The target is the integrase catalytic domain of the Shigella sonnei transposase for insertion sequence element IS640.

Target sequence: FETQPGYQLQHDWGEVEVEVAGQRCKVNFAVNTLGFSRSFHVFAAPKHDAEHTYESLVRAFRYFGGCVKTVLVDNQKAAVLKNNNGKVVFNSGFLLLADHYNFLPRACRPRRARTKGKVERMVKYLKENFFVRYRRFDSFTHVNQQLEQWIADVADKRELRQFKETPEQRSRWSR

Starting nanobody, numbered sequentially along the chain: EVQLVESGGGLVQAGGSLRLSCVASGIIDDDDVQAWYRQPPGNERDWVATIVDDRKKYADSVKGRFTVSRDNAKNTLYLQMNSLEPEDTATYYCWDEDREIWGQGTLVTVSS

Folding the sequences together gives this model.
Amino acid sequence: FETQPGYQLQHDWGEVEVEVAGQRCKVNFAVNTLGFSRSFHVFAAPKHDAEHTYESLVRAFRYFGGCVKTVLVDNQKAAVLKNNNGKVVFNSGFLLLADHYNFLPRACRPRRARTKGKVERMVKYLKENFFVRYRRFDSFTHVNQQLEQWIADVADKRELRQFKETPEQRSRWSR
Amino acid sequence: EVQLVESGGGLVQAGGSLRLSCVASGIIDDDDVQAWYRQPPGNERDWVATIVDDRKKYADSVKGRFTVSRDNAKNTLYLQMNSLEPEDTATYYCWDEDREIWGQGTLVTVSS
């Protein structure tokens, strides 16, 4: 089912310090949020470079079960080389990804908070509700497994204040 | 709050053309994501086309026949519909992604 309203994916990175394999380390986590349903996918990685950024998007597409119409990214070098007030030069690797997965790339404009607010709220939500409770992990694989389980069991069942619905409920309506 | 108002719908014979307009009551920037959807009678709302900057994407059913465009000086989104078929009969809606708002819709009826 390809034609949901608000089928834009918003992407951003957050970071948190937790214990992985017995060592305190910085965990980068890529958050990929669907604008309408507020469903999201998270990919934890040791780095937030281009390779991990593209991997996070591919994993999100698999998780959501399809392609999105647009992908909104921050002005990070993995995606955006230049952004002169909306005149954007995208990274060639990101353009190849966009062509392969058939989405329109979009970059955040400086000083336009509305365009990125959804994913920023999800980064904060994850820090305050998941990483507060889960502080020790055996590996990055273990981090990602626990994130996926928690998203399915807890996060997708949260009631959205604006709509009085859960993300799971909104996804079914969008069908 | 921005409002979206569609116009330009009506009755047209198969093979004909129509241009739909969607006027926004506020400022529309090049990087705003706007789209056209349509709802055939008794059916679900289907995606038609999306525009952001100068980039455009179309549903397979309308490629080559429909063109989305916009004039940001007039805060207006357009849908040029050519070679219309009876299957294109629907209420057409404009959508603003970031604001998450719909227009009121404009009815297009294509007679055989």
């Amino acid at each position: 089912f390809e034609t949901q309203p608000g089928y834009q994916l918003q992407h951003d990175w957050g970071e948190v310090e937790v214990e992985v394999a017995g060592q305190r380390c910085k965990v980068n986590f890529a958050v990929n949020t669907l604008g309408f349903s507020r469903s999201f996918h998270v990919f934890a990685a040791p780095k937030h470079d281009a390779e991990h950024t593209y991997e996070s998007l591919v994993r999100a597409f698999r998780y959501f079960g399809g392609c999105v119409k647009t992908v909104l990214v921050d002005n990070q070098k993995a995606a955006v080389l230049k952004n002169n007030n909306g005149k954007v030069v995208f990274n060639s690797g990101f353009l190849l990804l966009a062509d392969h997965y058939n989405f329109l790339p979009r970059a955040c404009r400086p000083r336009r908070a509305r365009t990125k607010g959804k994913v920023e709220r999800m980064v904060k939500y994850l820090k305050e509700n998941f990483f507060v409770r889960y502080r020790r992990f055996d590996s990055f694989t273990h981090v990602n497994q626990q994130l996926e389980q928690w998203i399915a069991d807890v996060a997708d069942k949260r009631e959205l204040r604006q709509f009085k619905e859960t993300p799971e409920q909104r996804s079914r309506w969008s069908r | 709050e921005v409002q979206l108002v569609e116009s330009g719908g009506g009755l047209v014979q198969a093979g004909g053309s129509l241009r739909l307009s969607c006027v926004a009551s506020g400022i529309i920037d090049d990087d705003d994501v706007q789209a056209w959807y349509r709802q055939p009678p008794g059916n679900e709302r289907d995606w038609v086309a999306t525009i952001v900057d100068d980039r455009k994407k179309y549903a397979d059913s309308v490629k080559g026949r429909f063109t989305v465009s916009r004039d940001n000086a007039k805060n207006t989104l357009y849908l040029q519909m050519n070679s219309l078929e009876p299957e294109d009969t629907a209420t057409y809606y404009c959508w603003d992604e970031d604001r998450e708002i719909w227009g009121q819709g404009t009815l297009v009826t294509v007679s055989s």

All structures here were computed rather than measured, so every effect on binding is a prediction.

The first candidate combined D32Y in CDR1 with E100W in CDR3. The nanobody's Asp32 had formed a salt bridge with target Arg112, and its Glu100 with target Arg38 and Lys118. The candidate ranked worse and could not be docked reliably. Trading acids for aromatics probably cost attraction to this basic surface.

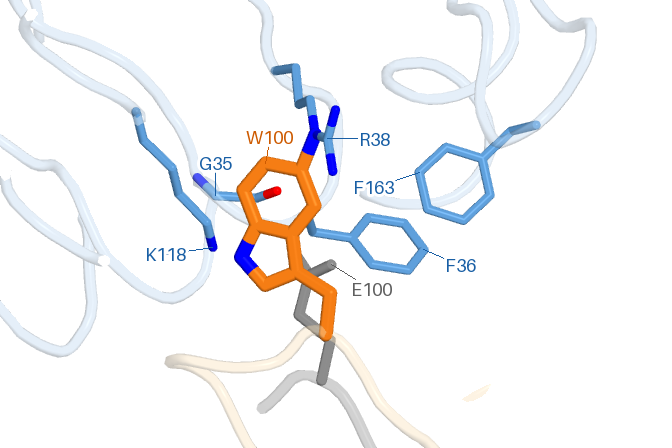
E100W near target Arg38 and Lys118, with the old side chain gray, the new one orange and target residues blue. Only one of the repeated predictions is pictured each time, with dashes for its possible hydrogen bonds; a bond that most other predictions lack is treated as absent in the text.

V52I and R55K altered CDR2, where Val52 had rested against target Leu104 and Arg106, and Arg55 against Leu104 and Pro105. By the model, binding became less likely. No dependable pose emerged to explain why such conservative substitutions were unfavorable.

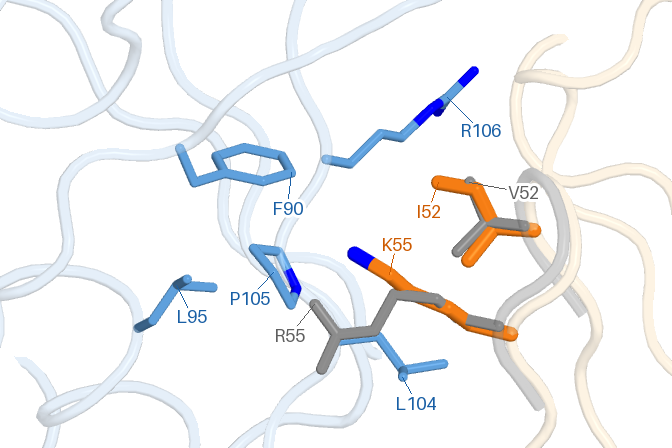
V52I and R55K beside target Leu104, Pro105 and Arg106.

D29E lengthened a CDR1 acid paired with target Arg112, while K56T replaced a CDR2 lysine that only grazed Leu104. This candidate ranked better and became the parent, the design on which later mutations were built. Glu29 now paired with Arg109 and Thr56 still grazed Leu104, though framework Tyr37 lost its hold on target Gln4. Longer reach or reduced positive charge may have helped, but the mutations were not tested separately.

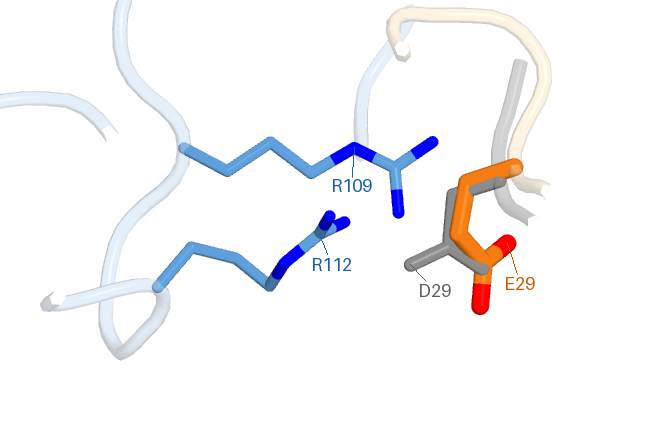
D29E with target Arg109 and Arg112.

R99G removed a CDR3 arginine lying near the like charge of target Arg114. The mutation was expected to hurt, and it left the pose uncertain. Any relief from repulsion was perhaps outweighed by glycine loosening the loop.

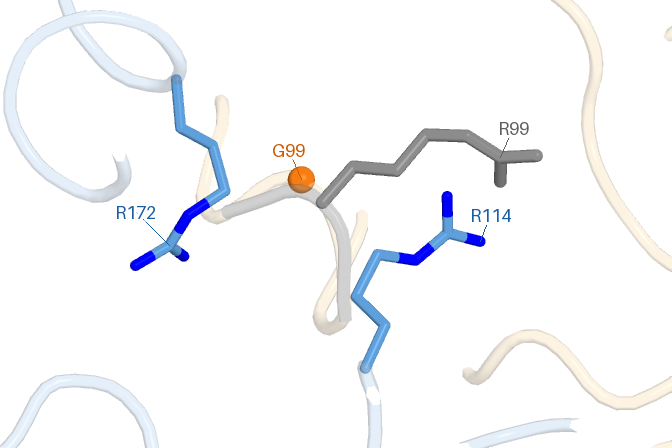
R99G with target Arg114 and Arg172.

K57L changed a CDR2 lysine that had hydrogen-bonded to target Asn102 and lain against it and Leu104. It was predicted to stabilize the complex greatly and was carried forward. Leu57 gave up the hydrogen bond but nestled against Lys69, Asn102 and Leu104. A compact, uncharged side chain probably suited a spot bordered by a leucine and a positive charge.

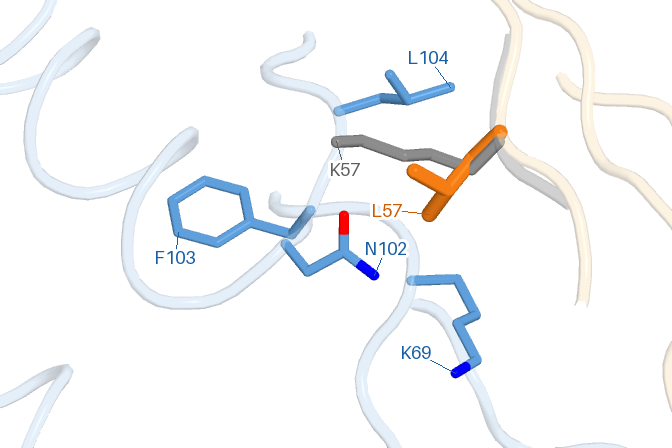
K57L among target Lys69, Asn102, Phe103 and Leu104.

L57F put a ring in place of that leucine, and E100D shortened the acid bridging to target Arg38 and Lys118. The pair ranked far worse, with no trustworthy pose. Phenylalanine may have been too bulky, aspartate too short, or both.

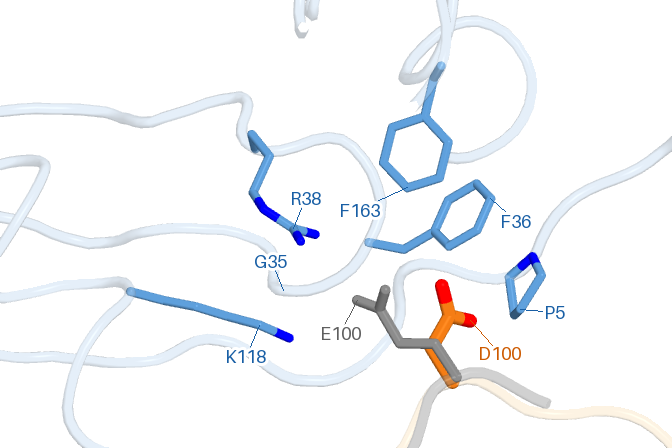
E100D, laid onto the parent's pose, near target Arg38 and Lys118.

Next came D32L and T50R. In this parent Asp32 formed salt bridges with target Arg106, Arg112 and Arg114, while Thr50 in CDR2 brushed Lys69, Thr70 and Leu104. The candidate was much less likely to bind, by the model, and its placement was unresolved. Both mutations made the nanobody more positive, plausibly a poor match for these basic neighbors.

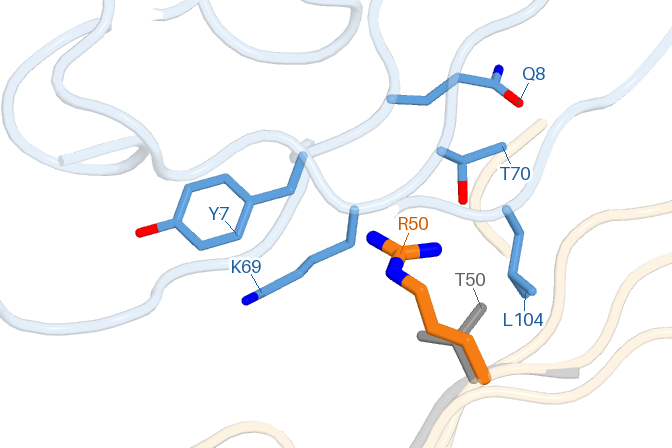
T50R near target Lys69, Thr70 and Leu104.

E29K and D32S replaced Glu29, the partner of target Arg109, and the arginine-bound Asp32. Together they were predicted to destabilize the complex. Lys29 sat near the like charge of Arg112, and Ser32 hardly reached Arg106. The nanobody's Asp30 picked up Arg109, apparently without making up for the lost charge pairing.

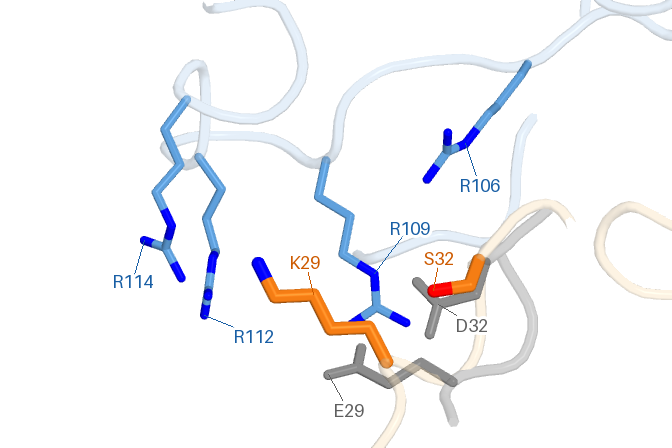
E29K and D32S with target Arg106, Arg109, Arg112 and Arg114.

L57R was paired with E100Q, replacing the leucine against target Lys69, Asn102 and Leu104 and the acid bridging to Arg38 and Lys118. The ranking fell sharply. Arg57 gained a salt bridge to target Asp99 and hydrogen bonds to Asn102 and the Phe103 backbone, but Gln100 held no lasting contact, and framework contacts with Thr3 and Tyr7 disappeared. The new polar bonds seemingly did not repay the losses.

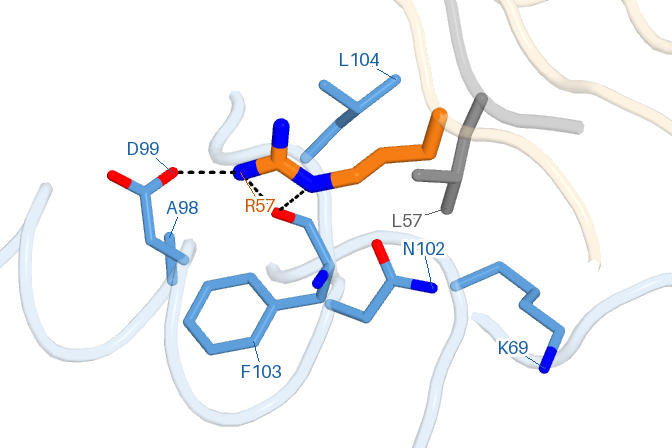
L57R with target Asp99, Asn102, Phe103 and Leu104.

L57R was then tried alone, at the same Lys69, Asn102 and Leu104 patch. It too ranked far worse. Arg57 touched Asn102 and Leu104 and hydrogen-bonded to the Phe103 backbone, but no longer met Lys69. Arginine was thus enough for a large predicted loss, perhaps because its charge was costly to bury near a lysine.

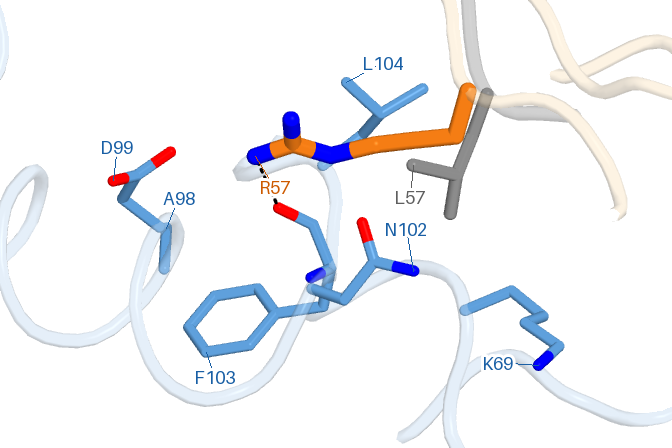
L57R alone, near target Lys69, Asn102, Phe103 and Leu104.

E97Q neutralized a CDR3 glutamate resting on target Gln8. The model made this candidate less likely to bind. Gln97 added a hydrogen bond to Gln8, but the nanobody's Glu100 lost Arg38 and its Trp47 lost Tyr7. With target Arg106 nearby, the negative charge may have been worth more than the new bond.

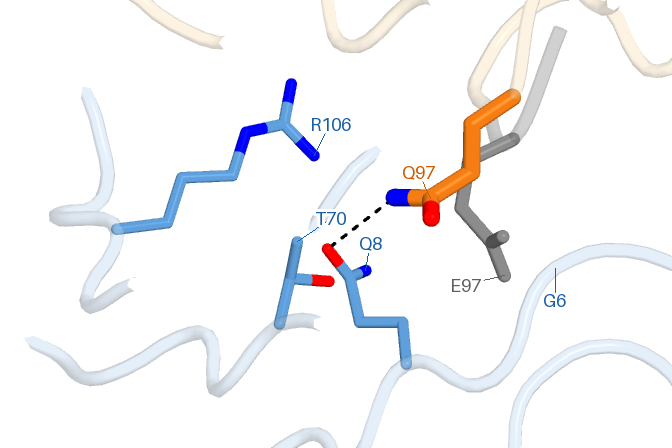
E97Q with target Gly6, Gln8, Thr70 and Arg106.

D32Q and E100Q put amides in place of the acids that engaged target Arg106, Arg112 and Arg114 from CDR1, and Arg38 and Lys118 from CDR3. They were expected to hurt. Gln32 only skimmed Arg106 and Arg112, and Gln100 skimmed Phe36, suggesting that polarity could not stand in for charge.

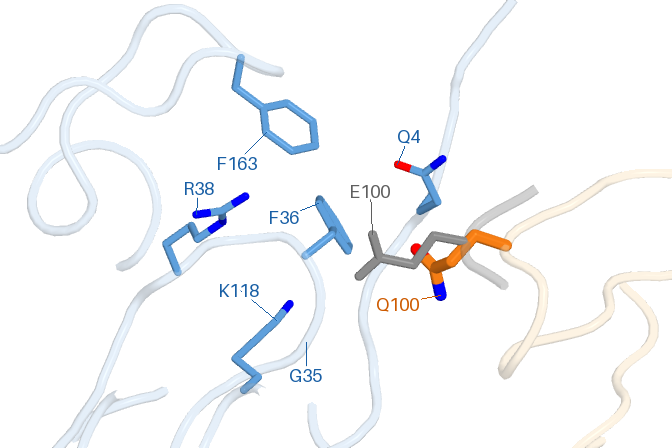
E100Q near target Phe36, Arg38 and Lys118.

V33A, D53E and L57K came together. Val33 in CDR1 had leaned on target Thr70 and Arg106, Asp53 in CDR2 had no regular partner, and Leu57 lay against Lys69, Asn102 and Leu104. The combination ranked worse. Ala33 kept only Arg106, Glu53 grazed Gly86, and Lys57 again hydrogen-bonded to Asn102. The nanobody's Glu97 gained hydrogen bonds to Gln8 and Thr70, but restoring the lysine probably outweighed them.

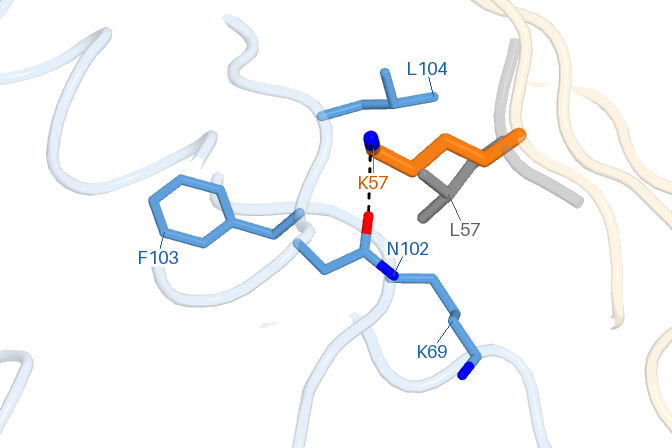
L57K with target Lys69, Asn102, Phe103 and Leu104.

Another candidate joined V33A with Q34L and R99Y. Val33 had contacted target Thr70 and Arg106, Gln34 had no steady partner, and Arg99 lay close to Arg114. By the model this one was more likely to bind, and it became the parent. Ala33 retained Arg106, Leu34 remained unengaged, and Tyr99 lightly touched Arg114. Glu97 again bonded to Gln8 and Thr70, and Leu57 reached Phe103. Alanine may have made room for Glu97, and tyrosine may have removed repulsion without glycine's flexibility, though no single mutation could be credited.

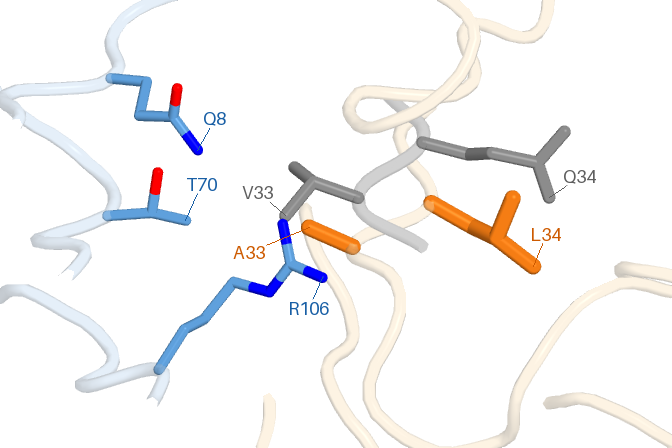
V33A and Q34L near target Gln8, Thr70 and Arg106.

R55L replaced the CDR2 arginine that lay on target Pro105 and hydrogen-bonded to its backbone. It was predicted to destabilize the complex severely, and no reliable pose was found. Leucine's side chain could not supply that bond, and the earlier lysine candidate was consistent with a need for arginine's reach and shape.

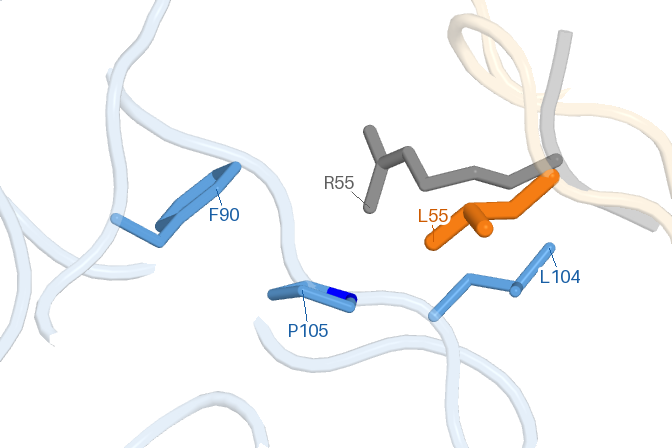
R55L, laid onto the parent's pose, beside target Phe90, Leu104 and Pro105.

D31K reversed a CDR1 acid that paired with target Arg109 and made a backbone hydrogen bond to Arg106, while E100I removed the salt bridge to Lys118. The result ranked worse. Lys31 found no stable partner, Ile100 settled against Phe36, and the nanobody's Glu29 also lost Arg109. A hydrophobic contact seemed poor compensation for the broken ion pairs.

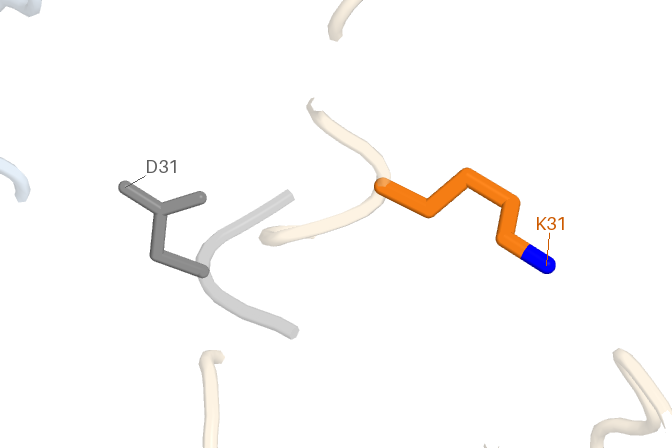
D31K, with the parent laid onto the new pose and no target residue close enough to draw.

E29Y, D30E and L57R were combined. Glu29 had bridged to target Arg109 and Arg112, Asp30 had no persistent contact, and Leu57 covered Asn102, Phe103 and Leu104. The set was expected to hurt. Tyr29 lay on Arg112, Glu30 stayed free, and Arg57 hydrogen-bonded to Asn102 and the backbone of Ala98 and Phe103. The nanobody's Asp31 and Asp32 gained salt bridges to Arg112, but losing Leu57, and possibly the charge of Glu29, probably counted for more.

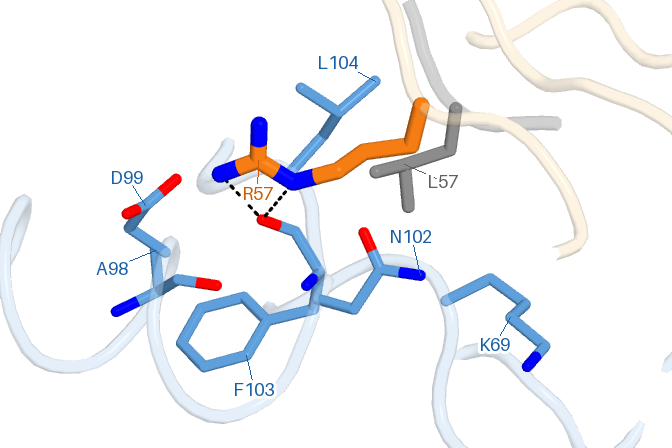
L57R among target Ala98, Asn102, Phe103 and Leu104.

The best design overall carried D29E, V33A, Q34L, K56T, K57L and R99Y. It ranked far better than the start, and its interface was modeled with confidence.

Final sequence: EVQLVESGGGLVQAGGSLRLSCVASGIIEDDDALAWYRQPPGNERDWVATIVDDRTLYADSVKGRFTVSRDNAKNTLYLQMNSLEPEDTATYYCWDEDYEIWGQGTLVTVSS

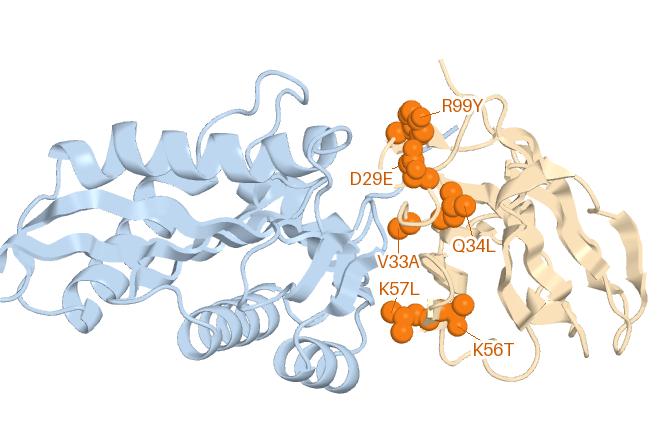
The final complex, with the target pale blue, the nanobody pale orange and side chains that differ from the start as orange spheres.

The predictions favored acids facing this target's basic residues: Glu29 toward Arg109 and Arg112, Asp31 toward Arg109, Glu97 and Asp98 toward Arg106, and Glu100 toward Lys118. Candidates that removed the charge at 29, 31, 32, 97 or 100 all ranked worse, although only Glu97 was tested alone.

Around target Asn102 to Pro105, the model preferred leucine at nanobody position 57, the clearest single gain, and arginine at 55 to bond with the backbone. Val52 and Thr50 covered Leu104, while Tyr37, Trp47, Trp95 and Trp102 lay along the target's N-terminal stretch and were never varied. A small residue at 33 and tyrosine at 99 were favored as part of a set with Leu34. The predictions argued against lysine or arginine at 57, leucine at 55, glycine at 99 and new positive charge in CDR1, and against giving up a well-fitted leucine or a charge pair merely to gain a hydrogen bond.